The binder covered a mixed surface on a MaoC-like domain-containing protein from Candidatus Rokubacteria: an exposed strand edge, a hydrophobic patch beside it, and helices bordered by charged side chains. All structures and outcomes described here were computed, not measured.

Target sequence: MPGPVEGSGRPITITQERIGRYAEITEDWNPLHVDEAFARTTAFGGVIAHGMLSLNLAWELLREIHGDDGIADIELTVRFKKPVRPGDTVRARVRREADAAGGWEVWIENQAGDAVIAGHARPAP

Starting 65-residue minibinder: SSDLRSFLNAMRMIAIYDGKTVSLNEVNKIAAKEPDPEFTFRKGKKTKETEKIVEKIEKKIKKLE

The two are predicted to dock like this:
């Protein structure tokens, strides 16, 4: 069988410092992500990470599998299922889809094994 | 360093929500508001405009390293 059936990226701890660097790089300073006092007033009860911060790990793992040129032909469809909070450890996971040639189940899981982001990657039409 | 490179992957994406292209900052806003939102991502076309944005972000990343 060519290539792996499953794959995992490295776990990364999402610290407030990483969230701050992401905010600076993208200029996304929504206080929900960077202002603890403000975030405590929201339904989240505290700061949450930008959703894209975790999703980027999926693209990194897919790039390892397909190479830089190959990811240009990949379409990733996901749902954001749970917030990621400062101190959470997350990693990307993939598994070949049973009935979709060239397709992968894709998820980001936290330290408790919860999928915070889940979906699939398939060849783009 | 690979951590910062994953940010660069994000900067080259086209995001689609409810059939419309949205910015990556809008993805974060929607993800913070909507229950269980679904997005489709694919690599955007390489243009002079997108490459200038990528270069700006690369400079920011190098300053943080």
């Amino acid at each position: 069988m060519p290539g792996p059936v499953e794959g995992s990226g490295r776990p990364i701890t999402i610290t407030q410092e990483r969230i701050g660097r992401y905010a600076e790089i993208t200029e996304d300073w929504n206080p929900l992500h960077v202002d603890e006092a403000f975030a405590r007033t929201t339904a989240f009860g505290g700061v949450i990470a930008h959703g894209m911060l975790s999703l980027n790990l999926a693209w990194e793992l897919l790039r390892e599998i397909h190479g830089d040129d190959g990811i240009a032909d990949i379409e990733l469809t996901v749902r954001f299922k749970k917030p990621v909070r400062p101190g959470d450890t997350v990693r990307a996971r993939v598994r070949r889809e049973a009935d979709a040639a060239g397709g992968w189940e894709v998820w980001i899981e936290n330290q408790a094994g919860d999928a915070v982001i889940a979906g699939h990657a398939r060849p783009a039409p | 360093s690979s951590d910062l490179r994953s940010f660069l992957n994000a900067m080259r994406m086209i995001a689609i929500y409810d059939g419309k292209t949205v910015s990556l900052n809008e993805v974060n806003k929607i993800a913070a508001k909507e229950p269980d939102p679904e997005f489709t991502f694919r690599k955007g076309k390489k243009t002079k405009e997108t490459e200038k944005i990528v270069e700006k972000i690369e400079k920011k990343i190098k300053k943080l390293e």

The binder's second strand paired with target residues L76 to F80. Its second helix rested against target M52 and F80, while its first and third helices met at target I25. Each mutant was built from, and compared with, the incumbent, meaning the best design so far.

N9D with M13K left predicted binding unchanged. In the first helix, binder position 9 exchanged a hydrogen bond to target E60 for a salt bridge with R63 and contact with W59. In the first strand, K13 lay against target W59 as methionine had, and added hydrogen bonds to the target backbone at I71, A72 and I74. Losses elsewhere, including the bond from binder N28 to target D28, may have offset these gains. Neither substitution was kept.

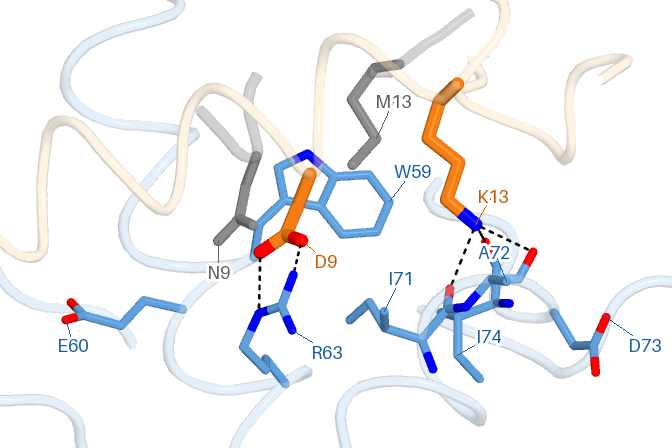
M13K and N9D near target W59, E60, R63 and I71 to I74, with old side chains gray, new ones orange and target residues blue. Only one of the repeated predictions is pictured each time, with dashes for its possible hydrogen bonds; the description keeps to bonds found in a majority of the models.

A10S with L64Y ranked better and became the incumbent. Binder A10 had only grazed target M52 and N56, whereas serine hydrogen-bonded to N56. At the end of the third helix, tyrosine preserved leucine's contacts with target R21, E24 and I25 and added a hydrogen bond to E24. Each new hydroxyl found a polar partner, so either could have contributed.

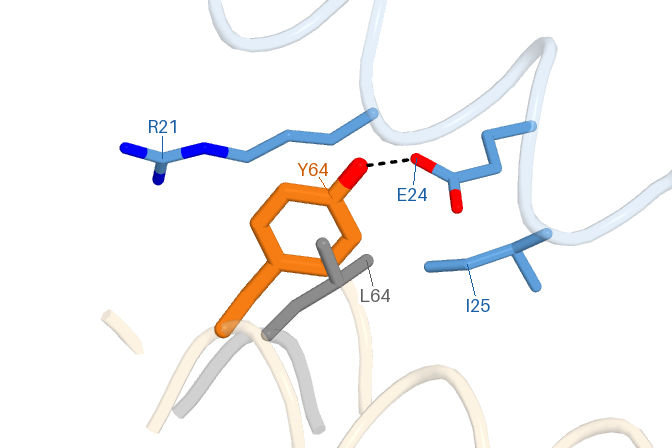
L64Y beside target R21, E24 and I25.

F7M with A32K had a neutral predicted effect and was not retained. In the first helix, phenylalanine had touched target Y22, T26 and N56, while methionine touched Y22 and I25. In the second helix, lysine reached farther than alanine, meeting target L32, H33 and F44 and hydrogen-bonding to H33. The extra contact brought no net benefit.

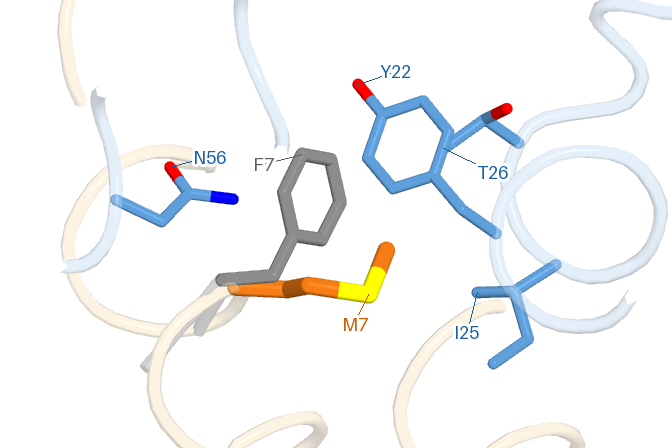
F7M among target Y22, I25, T26 and N56.

F7R with F41Y scored below the incumbent. Arginine stayed against target Y22 and T26 but lost N56. On the pairing strand, tyrosine kept phenylalanine's backbone bond and its contacts with target M52, L55 and W59, adding packing against L76. Both substitutions put polar groups where nonpolar rings had been, and shielding those groups from water may have been costly.

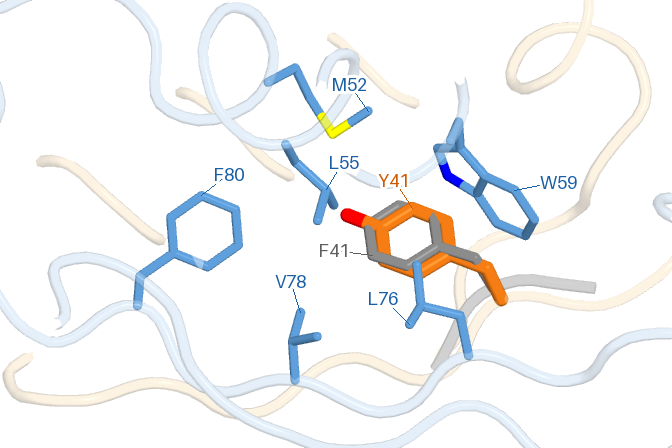
F41Y with target M52, L55, W59 and L76.

S6G with M13K improved predicted binding, and both were carried forward. Glycine largely gave up serine's contacts with target N56 and E60, while nearby binder S2 and D3 gained contacts with target E60 and L53, respectively. K13 again bonded to the target backbone at I71, A72 and I74. Lysine suits such a site because its hydrocarbon stem can lie on target W59 while its amine donates to carbonyls. Since M13K had been neutral alongside N9D, any benefit seemed to depend on context.

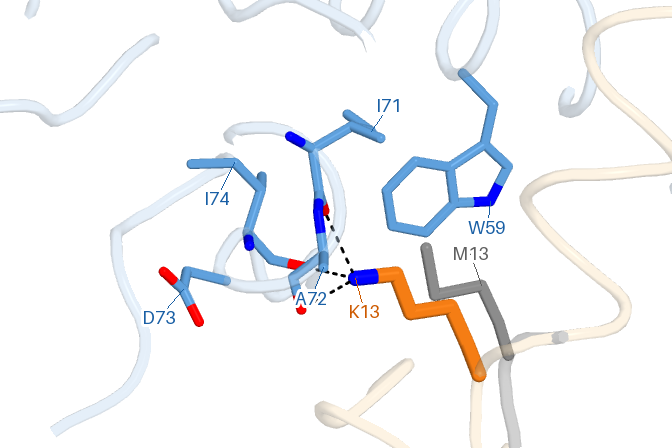
M13K beside target W59 and I71 to I74.

Predicted binding was reduced by G6L with Y64W. Leucine reached target L53 and L57, which glycine had not, but the recently gained contacts of binder S2 and D3 disappeared. Tryptophan covered target R21, E24 and I25 without tyrosine's hydrogen bond to E24. Crowding of the first helix, the missing bond, or both may have been responsible.

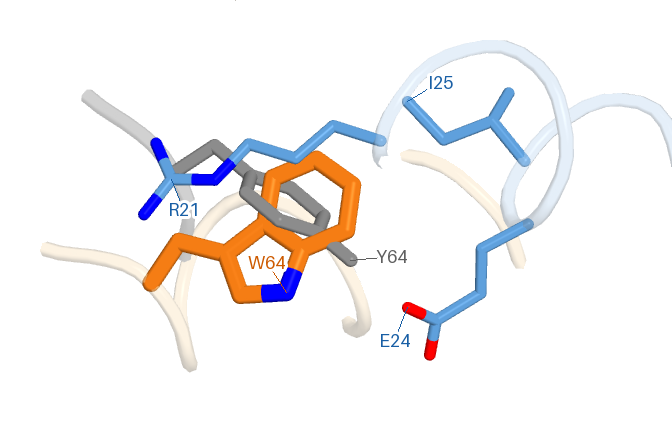
Y64W against target R21, E24 and I25.

S10Y with E38Y ranked far worse. Binder position 38 contacted target T77 and R79 both before and after. Y10 kept serine's bond to target N56, added one to Y22, and pressed against M52 and W59. Meanwhile, the binder's second helix lost interactions with target M52, T26 and D28, suggesting that the large ring made room by displacing its neighbours.

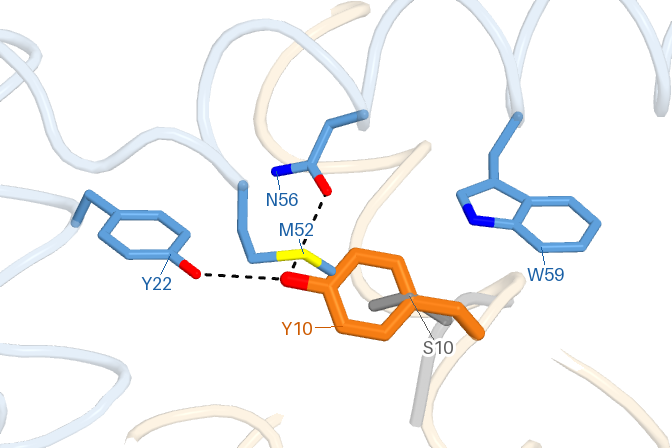
S10Y amid target Y22, M52, N56 and W59.

For K13A with F39Y, the predicted effect was strongly negative. Alanine lost lysine's contact with target W59 and its bonds to the target backbone, and the binder shifted. Y39 retained phenylalanine's backbone pairing with target V78 and contact with F80. The contacts pointed toward the missing lysine, although a cost from the new hydroxyl could not be excluded.

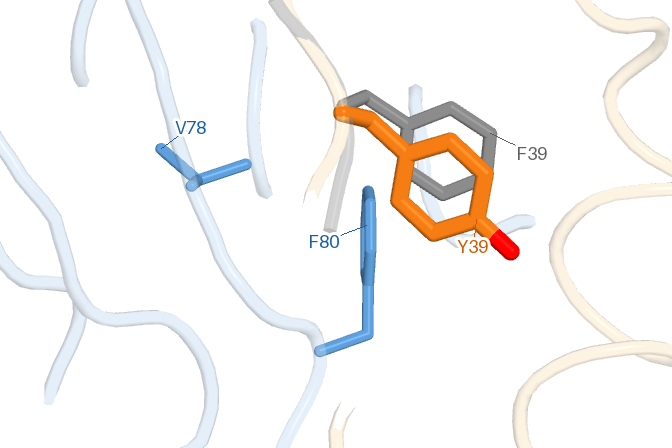
F39Y next to target V78 and F80.

A32I with T40I scored level with the incumbent, which stayed in place. I32 made contacts with target L32, H33 and F44 that alanine had largely lacked, while I40 replaced a hydrogen bond to target T77 with nonpolar contact. Once again, a mutant with a larger residue at binder position 32 showed no advantage.

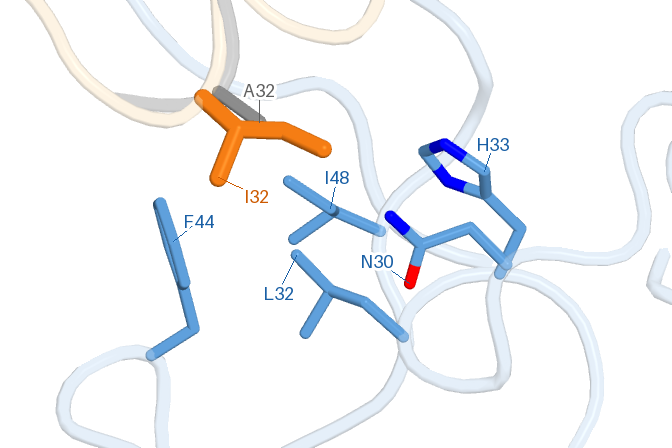
A32I near target L32, H33, F44 and I48.

E38H with F41L reduced predicted binding. Histidine lay against target T77 and R79, as glutamate had. Leucine maintained the backbone bond to target L76 and contact with L55 and W59, but no longer packed against M52 or L76. It plausibly filled this hydrophobic patch less completely than phenylalanine.

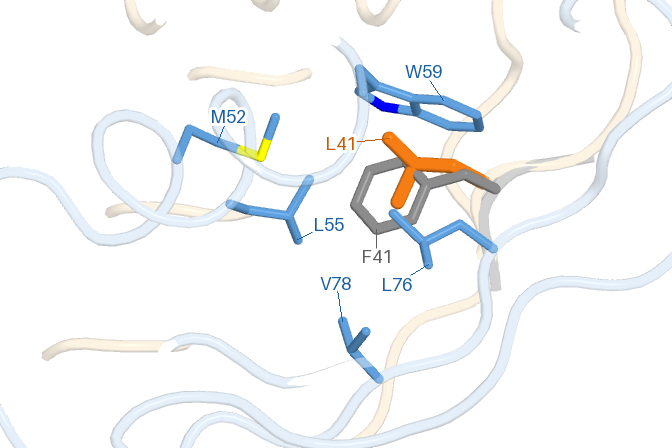
F41L with target M52, L55, W59 and L76.

S2M with F39D scored far below the incumbent. Binder S2 had touched target E60, and F39 had paired with target V78 while covering F80. The mutant could not be placed reliably, so its contacts were unknown. Replacing an aromatic ring with a charge beside hydrophobic residues was a likely, though unisolated, cause.

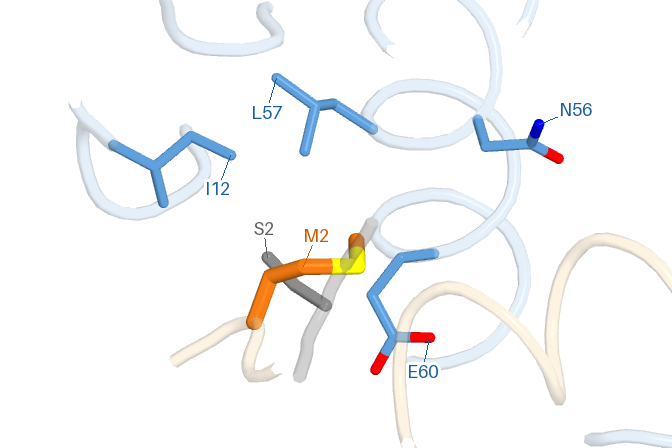
S2M near target I12, N56, L57 and E60.

N25D with F39N also ranked far worse, again without a dependable binding arrangement. Binder N25 had hydrogen-bonded to the backbone of target T26 and touched D28, which an aspartate might repel. Asparagine removed the ring at binder position 39 without adding charge, so lost hydrophobic contact could explain both this mutant and the preceding one.

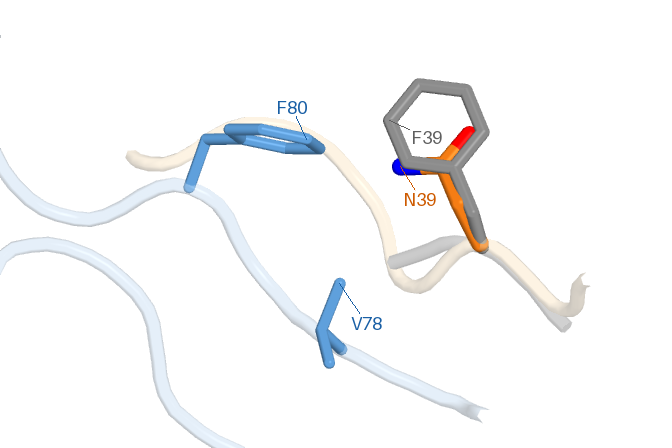
F39N beside target V78 and F80.

D3E with N9D scored above the incumbent and replaced it. E3 preserved aspartate's salt bridge with target R18 and contact with L53, lost I12, and bonded through its backbone to N56. Binder position 9 stayed on target W59 and traded contact with I71 for a salt bridge to R63. Binder S2 and S10 also gained hydrogen bonds to target E60 and W59, respectively. Pairing both acids with arginines may have seated the helix better, though N9D had earlier been part of a neutral mutant.

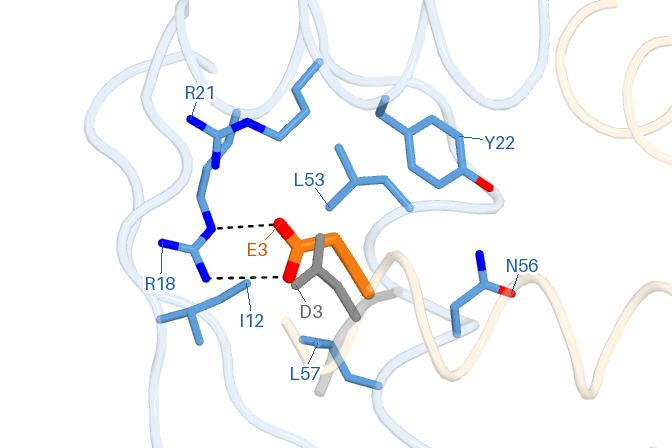
D3E near target I12, R18, L53 and N56.

L4F with P37Y had a negative predicted effect. Phenylalanine met the same target residues as leucine: R21, Y22 and I25. In the loop before the pairing strand, tyrosine lost proline's backbone bond and close packing with target F80. Proline's restricted backbone may have held that loop in a shape suited to pairing.

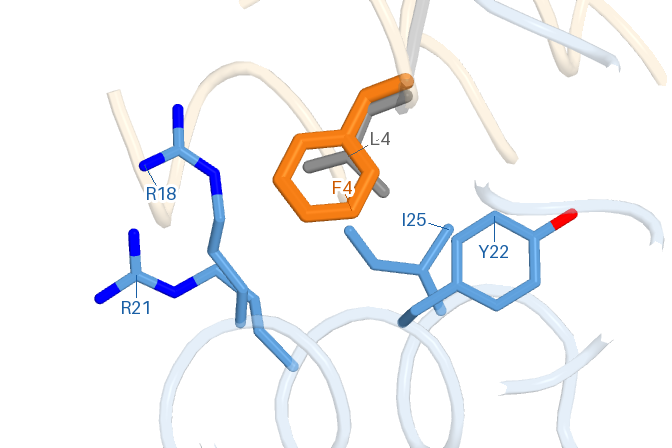
L4F beside target R18, R21, Y22 and I25.

K13M with K46L greatly reduced predicted binding. Binder loop position 46 had no consistent target contact with either side chain. M13 touched target W59 and I71 but could not supply lysine's hydrogen bonds. Together with the K13A mutant, this suggested that the amine mattered, although K46L might have acted through the binder's fold.

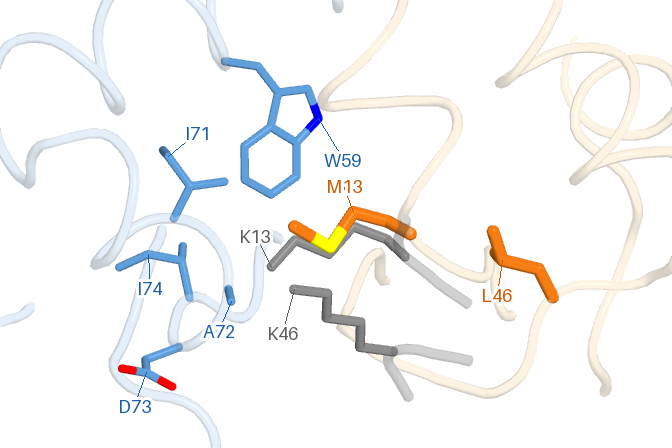
K13M and K46L, with target W59 and I71 to I74.

F7L with D18E left predicted binding unchanged and was not adopted. Leucine preserved phenylalanine's contacts with target Y22 and T26, and binder loop position 18 made no lasting contact before or after. Like methionine, leucine appeared to be an adequate hydrophobic replacement at binder position 7.

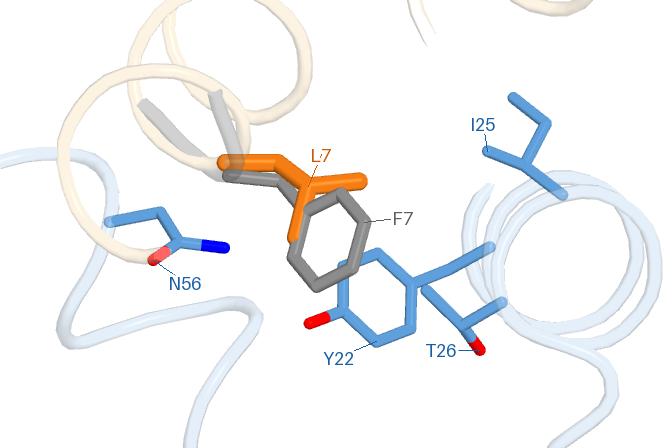
F7L among target Y22, I25, T26 and N56.

The best design overall carried D3E, S6G, N9D, A10S, M13K and L64Y. It ranked far better than the start, and its interface was predicted with confidence.

Final sequence: SSELRGFLDSMRKIAIYDGKTVSLNEVNKIAAKEPDPEFTFRKGKKTKETEKIVEKIEKKIKKYE

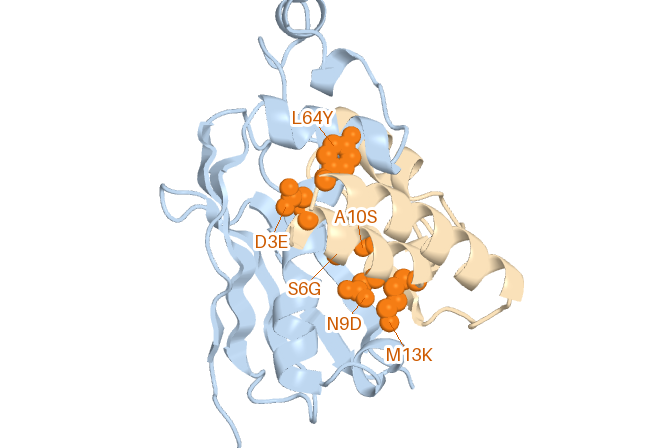
The whole final complex, with the target pale blue, the binder pale orange and side chains that differ from the start as orange spheres.

Because substitutions came in pairs, the preferences of individual positions remained inferences. The predictions favored a binder strand paired with target L76 to F80, entered through P37 and supported by phenylalanines at 39 and 41. They also favored lysine at binder position 13, reaching the target backbone at I71, A72 and I74, and tyrosine at 64, bonding to target E24.

In the binder's first helix, the preferred pattern was acids at 3 and 9 facing target R18 and R63, glycine at 6, serine at 10, and a hydrophobic residue at 7. Enlarging binder position 32 offered no evident gain. The changes to avoid, as predicted, were bulk at 6 or 10, arginine at 7, loss of the amine at 13 or the proline at 37, polar groups at 39, and a smaller or more polar side chain at 41.